# Editing an antibody Fv against a Dictyobacter CobW/HypB/UreG protein

The target was a CobW/HypB/UreG nucleotide-binding domain-containing protein from Dictyobacter, possibly just one domain of it: MSKVSIVQNILAVNERISNDIHQLLAERQVCTINLMSSAGAGKTTLLEQTIKRLKGRLEIGVIEGDVETSADAERIEAAGAQAVQIITQGTCHLEAHMVQIALNELDLEPLDILFIENVGNLVCPAGWNLGEDLKIVVVSTNRR

The starting antibody Fv, numbered sequentially along each chain, was: VH: QVQLLESGAVLARPGTSVKISCKASGFTITDYEMHWVKQRPGQGLEWIGGNYLSIGTTMYDPKFQGRVTITADTSTSTVFMELSSLRSEDTAVYYCARRYLFYLGYWGQGTLVTVSS VL: DIQMTQSPSSLSASVGDRVTITCKASQDIYYVVSWYQQKPEKAPKSLIYYAMSLVDGVPSRFSGSGSGTDYTLTISSLQPEDFATYYCLQGAYDPYTFGGGTKVEIK

This is the structural model for those sequences.
Amino acid sequence: MSKVSIVQNILAVNERISNDIHQLLAERQVCTINLMSSAGAGKTTLLEQTIKRLKGRLEIGVIEGDVETSADAERIEAAGAQAVQIITQGTCHLEAHMVQIALNELDLEPLDILFIENVGNLVCPAGWNLGEDLKIVVVSTNRR
Amino acid sequence: QVQLLESGAVLARPGTSVKISCKASGFTITDYEMHWVKQRPGQGLEWIGGNYLSIGTTMYDPKFQGRVTITADTSTSTVFMELSSLRSEDTAVYYCARRYLFYLGYWGQGTLVTVSS
Amino acid sequence: DIQMTQSPSSLSASVGDRVTITCKASQDIYYVVSWYQQKPEKAPKSLIYYAMSLVDGVPSRFSGSGSGTDYTLTISSLQPEDFATYYCLQGAYDPYTFGGGTKVEIK
């Protein structure tokens, strides 16, 4: 009997929502990538270049999970992808419920790939599933 | 195309058990959560429990824990709810429903259980 | 358990009226609320999921909104077929819990 353990765990709620997101995206045949890094590692620039190289070959959507303004989303749109900005207001990670709200702003029908550009922190985001197929970590080689 | 067909109305005496079936068509029941909802005459909806076949888990509202058993037979695409030690307040319509993502999207027609001495 | 306090319990309205029904959860449910319409002797029909998303085939006069603990179903211009009982349901936490229902009656 597990009745006492079920109600109050925020990570369990996140898992339920993330599983629903995964099911939705899998049914739509959208491959979903959670892109993570430390702050300033160049995630957005890498993503811009990836989009430009794939333009005309794959339809790409991006959820930007940064405390920045819509400037990152504007860069991504200019590179040739649909973009939605999530502003976390100081939270060092994305949660699945934020991703679901952002998905309502995307046209999923034509998409082949969805990138979720996570907040620039390697520790906080690691424990929060967002419905993605895989996680990719960007590491800068220029750092001292 | 998705359909949920419940078994027929039941008249039962207090202290006995009832088992209601919900036959699914148009989808694979192991891919979805199947839930049960109670509605007493003239009253609101009340969640009883759910069977999470894909992970082998069944969850119950504590109010029903110990008296309700939810099971499934994947070979017949049928989900069952058995309620034991029937009381007069168990007189109600019992719905099966399939959870679709964030909501109960498909409902059976309801099974009336009447408990009277 | 999450309590869902639905209000009002009943209301009277005329065709064309704007109708607003609210559900308040006892704690944050992260938009995991759905809305159902039920007519006498019929199974519930889903209208809104994830607080604000319209179920396919549901008329656009139905809308949902809210966040945190406070959620609202709105019918922008009530039609004759909208006289029914409405329920909210939270699905964030087990056990799932329904609001008490709102009966919308003809004035």

The site was helical, taking in the target's stretch from N9 to E27 and another from H97 to N104. It mixed charged residues, such as R16 and D20, with nonpolar ones, such as I17, L24 and I101. All structures and effects described here were computed, not measured by experiment. Each round was compared with the reference, the best design up to that point.

## CDR-L3 and target R16

Round 1 changed G to Y at position 91 of VL. The predicted binding outlook was strongly negative. VL G91 had hydrogen-bonded to target R16 through its backbone, and the variant could not be placed reliably on the target. Glycine takes almost no room, so a large ring may have crowded the loop as it wrapped around the arginine.

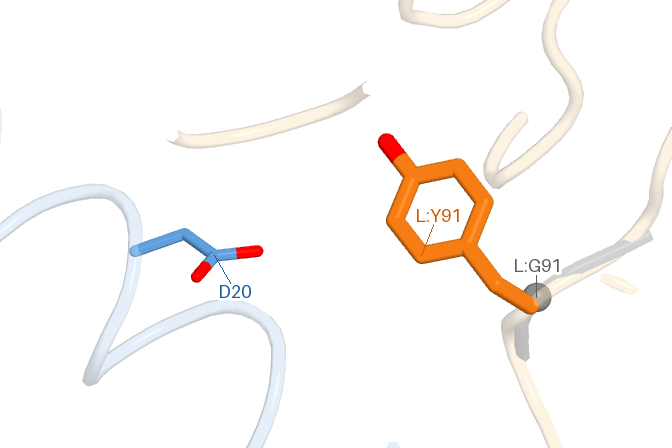
G to Y at VL position 91 is shown near target D20, with the old side chain gray, the new one orange and target residues blue. Each close-up shows one of several predicted models, with close polar atoms joined by dashes; the discussion ignores those that don't recur across predictions.

Round 2 changed D to E at position 94 of VL. Against the target, this variant showed a large loss in predicted affinity. VL D94 had formed a salt bridge with target R16, but with glutamate no dependable pose emerged. The charge was unchanged and the side chain only one carbon longer, which suggests that the position of the carboxylate mattered.

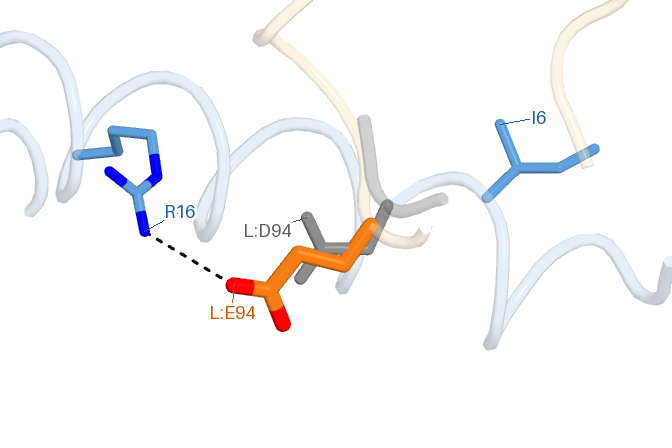
D to E at VL position 94 is shown with target I6 and R16.

Round 3 changed Y to W at position 96 of VL. Owing to this edit, the modelled complex weakened sharply. VL Y96 had both lain against target R16 and hydrogen-bonded to it, whereas the variant's placement was uncertain. Tryptophan can also stack on arginine, but it is bulkier and lacks the hydroxyl, and either difference may have spoiled the fit.

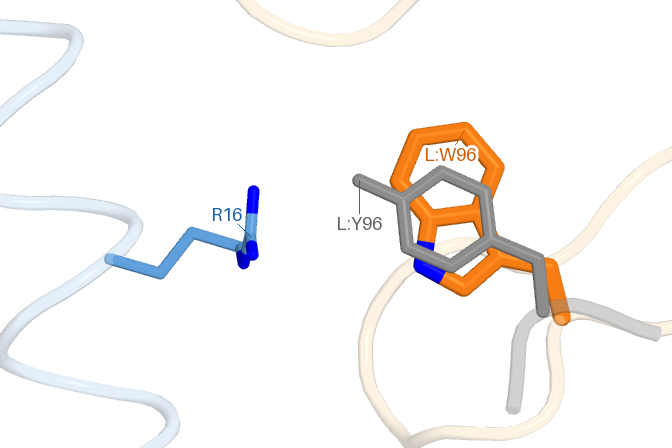
Y to W at VL position 96 is shown with target R16.

## CDR-H3 and the VL loops

Round 4 combined L to N at position 101 of VH with M to D at position 52 and Y to W at position 96 of VL. Relative to the reference, the variant was predicted to bind far worse. VH L101 had rested on target Q23 and L24, VL M52 on target I101, and VL Y96 on target R16. No trustworthy pose remained. Polar replacements plausibly suited the two nonpolar contacts poorly, but the tryptophan had been very damaging alone, so their cost could not be judged.

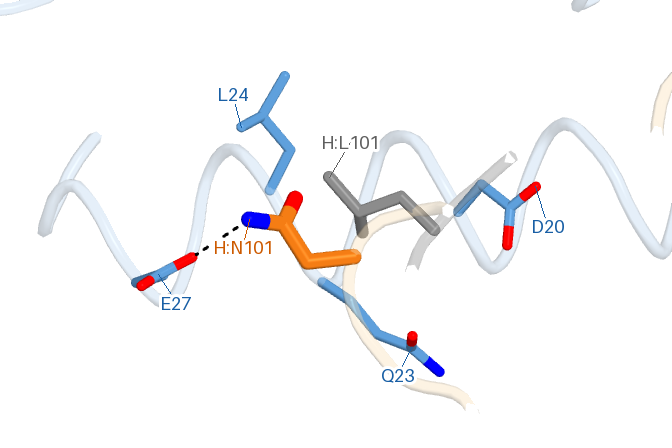
L to N at VH position 101 is shown with target D20, Q23, L24 and E27.

Round 5 changed R to Y at position 99 and G to D at position 105 of VH, along with G to Y at position 91 of VL. The computed binding outlook was again strongly negative. VH R99 had made a salt bridge with target D20, despite lying near the like charge of target R16, while VH G105 had made no lasting contact. The model found no convincing arrangement for the variant. Tyrosine could not supply that salt bridge, although the VL edit from round 1 might have explained the loss by itself.

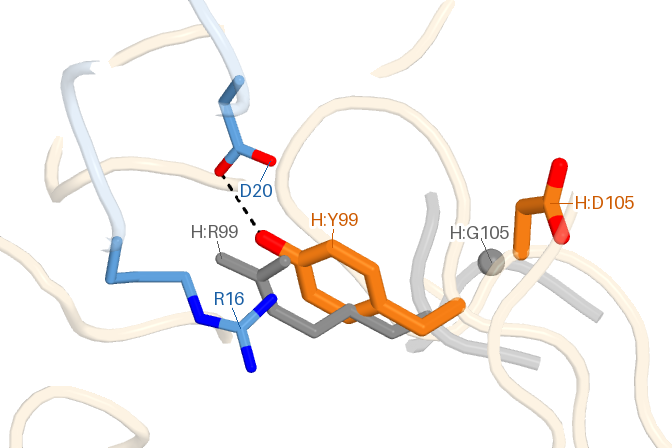
R to Y at VH position 99 and G to D at VH position 105 are shown with target R16 and D20.

Round 6 changed Y to N at position 50 of VL. The variant showed a steep drop in predicted affinity. VL Y50 had covered target Q100 and I101 and hydrogen-bonded to the backbone of target H97. With asparagine, the pose became unreliable. A short amide can make hydrogen bonds, but it probably could not replace the ring's reach and broad surface. The starting design remained the reference.

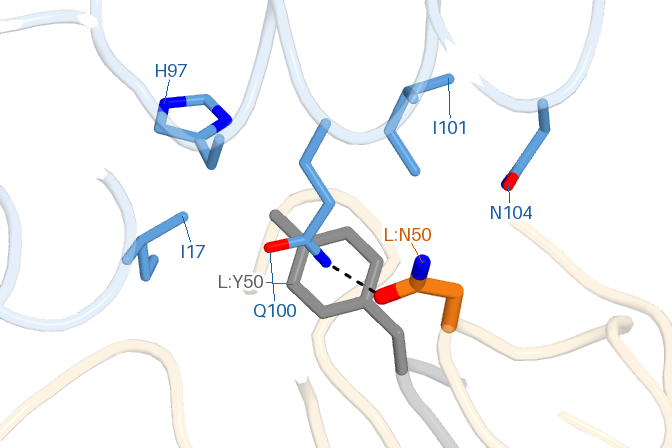
Y to N at VL position 50 is shown with target I17, H97, Q100, I101 and N104.

## The VH edge of the interface

Round 7 changed I to K at position 55 of VH, in CDR-H2. With this edit, the modelled complex strengthened. The isoleucine had made no consistent contact, and the lysine only grazed target N19. Elsewhere, VH Y100 gained packing against target E27, VH L101 against target D20, and the backbone of VL A92 hydrogen-bonded to target R16.

A flexible, charged side chain may have suited this polar edge better than a nonpolar one, though so light a touch did not explain the gain. The lysine was carried forward in the new reference.

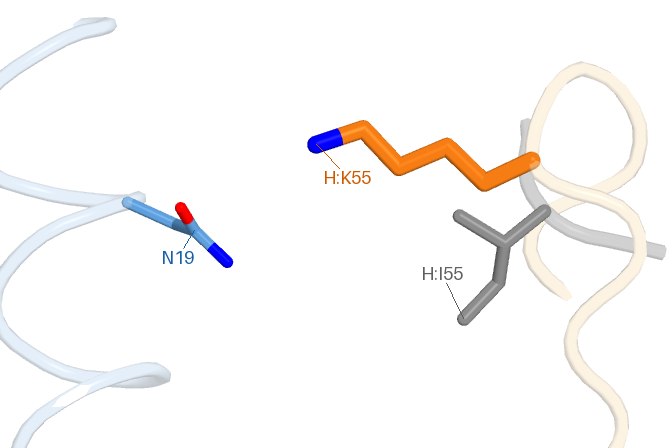
I to K at VH position 55 is shown with target N19.

Round 8 changed Y to L at position 32 of VH, in CDR-H1. The variant was expected to bind about as well as the reference. The tyrosine had brushed target Q23, and leucine made no persistent contact. Packing was also lost between VH L101 and target D20, VH F102 and target I17, and VL Y93 and target N9. The ring at this position appeared to contribute little, and the edit was not kept.

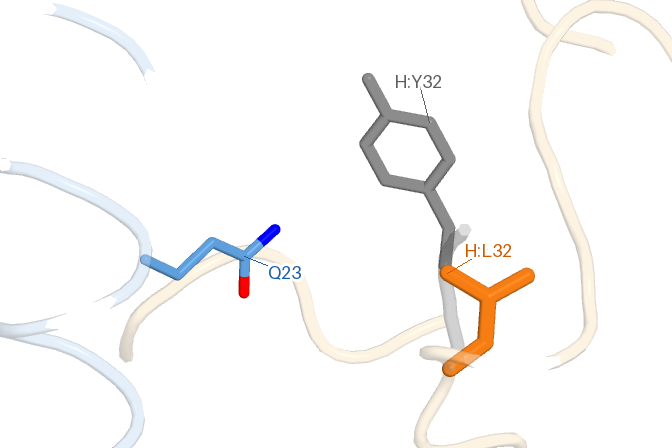
Y to L at VH position 32 is shown with target Q23.

## The loops across both target helices

Round 9 changed Y to F at position 50 of VL, in CDR-L2. The predicted binding outlook was positive. Removing the hydroxyl removed the hydrogen bond to the backbone of target H97, but the ring packed against target H97, Q100 and I101. VL Y31 also gained contact with target H97.

Together with round 6, this suggested that the ring was the valuable part of the tyrosine. A partly buried hydroxyl must give up its water, and one hydrogen bond does not always repay that cost. The phenylalanine joined the reference.

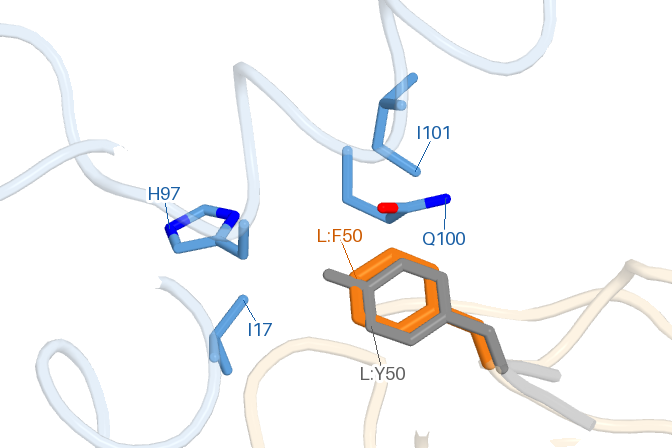
Y to F at VL position 50 is shown with target I17, H97, Q100 and I101.

Round 10 combined R to E at position 99 and F to Y at position 102 of VH with Y to S at position 93 of VL. The variant suffered a large loss in computed affinity. VH R99 had paired with target D20, VH F102 had packed against target I17, D20 and Q100, and VL Y93 had lain on target N9 and V13. The variant had no well-defined position on the target. An acid facing D20 could have replaced attraction with repulsion, and serine offered much less surface than tyrosine, but neither effect was isolated.

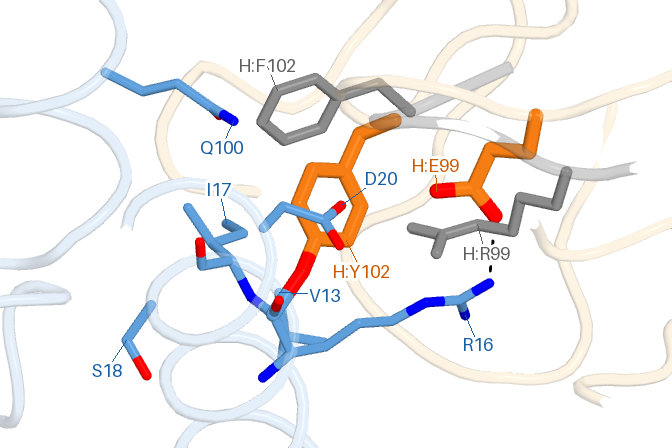
F to Y at VH position 102 and R to E at VH position 99 are shown with target V13, R16, I17, S18, D20 and Q100.

Round 11 changed Y to L at position 32 and F to Y at position 102 of VH, plus G to P at position 91 of VL. After these edits, the modelled complex held about as well as before. VH L32 again lost the faint contact with target Q23. VH Y102 kept the phenylalanine's packing and added a hydrogen bond to target Q100, while VL P91 preserved the backbone hydrogen bond to target R16. VH R99 gained packing on target R16, and VL Y31 lost its contact with target H97.

Tyrosine at VH 102 was therefore tolerated in this combination, which cast suspicion on the other edits of round 10. VL 91 accepted compact proline here, so its earlier trouble with tyrosine was plausibly one of bulk. None of the three edits was kept.

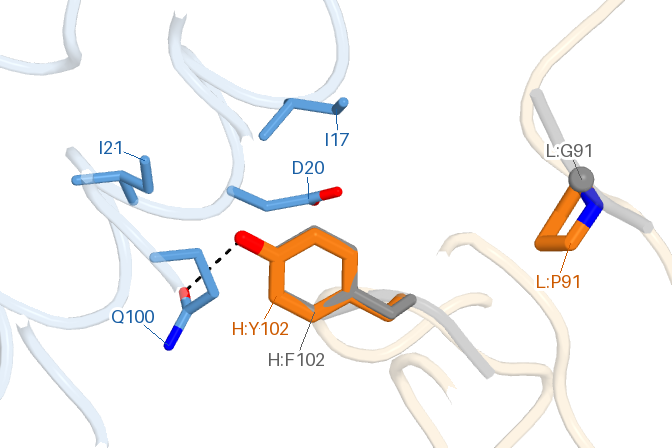
F to Y at VH position 102 and G to P at VL position 91 are shown with target I17, D20, I21 and Q100.

Round 12 changed Y to T at position 32 of VH, and Y to R at position 31 and S to N at position 53 of VL. The variant was predicted to bind better than the reference. VH T32 gave up the light touch on target Q23. VL R31 kept the tyrosine's packing on target I101 but not on H97. VL N53 hydrogen-bonded to target N104, which serine had only skimmed.

Around target R16, VH E33 gained a salt bridge, and VH R99 and VL Y96 gained packing. Contacts were lost between VH L101 and target D20, VH F102 and target I17, and VL M52 and target I101. Asparagine's longer reach and the closer enclosure of R16 may both have helped, but no single edit could be credited. All three were carried forward.

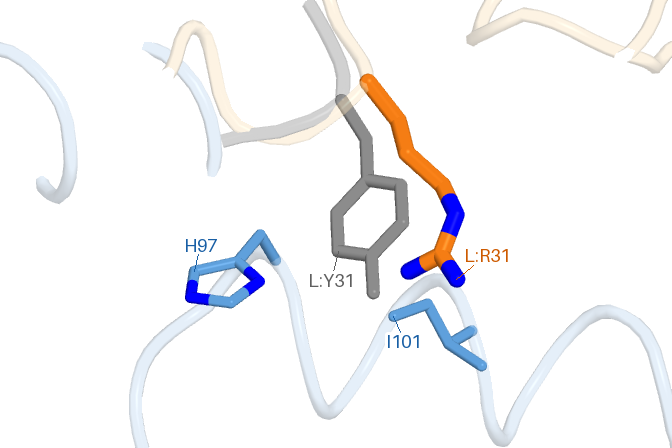
Y to R at VL position 31 is shown with target H97 and I101.

## VL contacts with target N104 and R16

Round 13 changed M to T at position 52 of VL. The computed binding outlook was neutral. By this stage the methionine only grazed target N104, and threonine did the same. The position seemed too peripheral for this substitution to matter, and the reference stood.

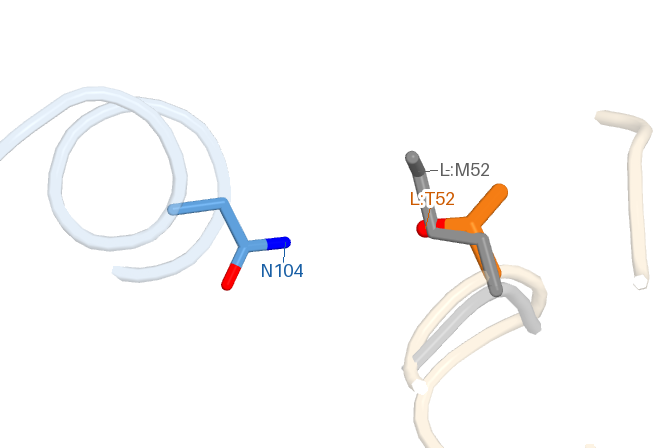
M to T at VL position 52 is shown with target N104.

Round 14 changed D to Q at position 94 of VL. This variant showed a loss in predicted affinity. The salt bridge with target R16 disappeared, and glutamine found no stable partner. Target R16 gained hydrogen bonds from VL Y96 and the backbone of VL G91, but lost the one from VL A92. VL Y93 gained packing on target N9, while VH Y100 lost contact with target Q23 and VL Y30 with target V13.

With round 2, this suggested that the position needed both a negative charge and a short side chain. The contacts did not explain why glutamine cost less than glutamate had, and the two were tested on different references. The aspartate stayed.

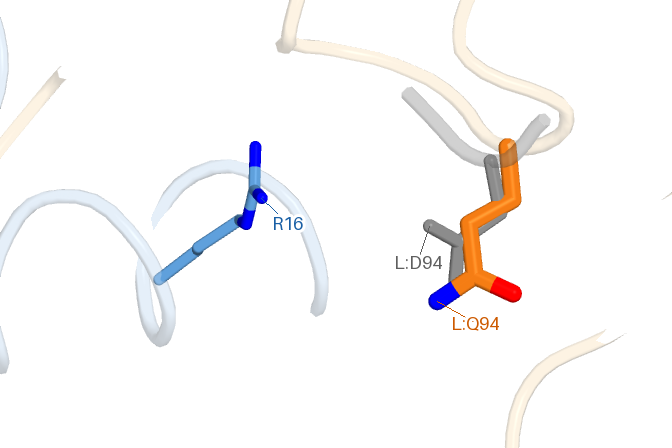
D to Q at VL position 94 is shown with target R16.

## The resulting complex

The best design overall came from round 12: VH: QVQLLESGAVLARPGTSVKISCKASGFTITDTEMHWVKQRPGQGLEWIGGNYLSKGTTMYDPKFQGRVTITADTSTSTVFMELSSLRSEDTAVYYCARRYLFYLGYWGQGTLVTVSS VL: DIQMTQSPSSLSASVGDRVTITCKASQDIYRVVSWYQQKPEKAPKSLIYFAMNLVDGVPSRFSGSGSGTDYTLTISSLQPEDFATYYCLQGAYDPYTFGGGTKVEIK

It carried T32 and K55 in VH, and R31, F50 and N53 in VL. It was predicted to bind far better than the start, with a confidently modelled interface. In that model, VH K55 formed a salt bridge with target E15, a possible reason for its benefit that had not been apparent in round 7.

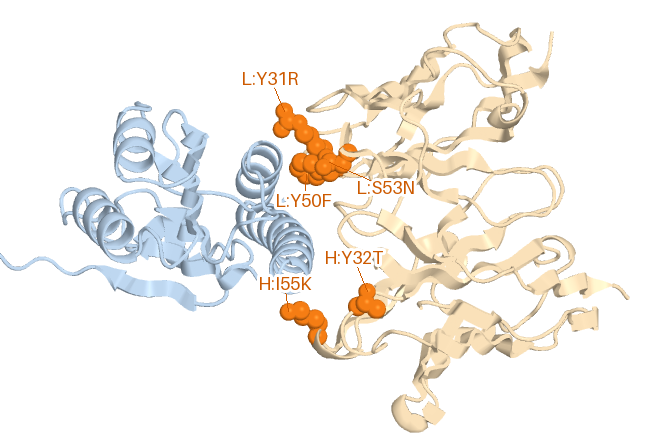
The whole final complex is shown with the target pale blue, the binder pale orange and the side chains that differ from the start as orange spheres.

## What this target wants from a binder

The predictions favored enclosing target R16, with acids at VL 94 and VH 33, tyrosine at VL 96, and a backbone hydrogen bond from CDR-L3. Aspartate was preferred at VL 94, and compact residues at VL 91. Positive side chains at VH 99 and VH 55 complemented target D20 and E15.

The predictions also favored a ring over target Q100 and I101, with phenylalanine the best residue tried at VL 50. An aromatic at VH 102 covered target D20 and Q100, while VH Y100 and L101 covered target Q23, L24 and E27. Asparagine at VL 53 reached target N104, though its benefit was seen only in combination. VH 32 and VL 52 appeared more forgiving.

The edits to avoid, by these predictions, were added bulk at VL 91 or 96, a longer or uncharged residue at VL 94, and a small polar residue in place of the ring at VL 50. Removing the positive charge at VH 99 also looked risky, although it was never tested alone.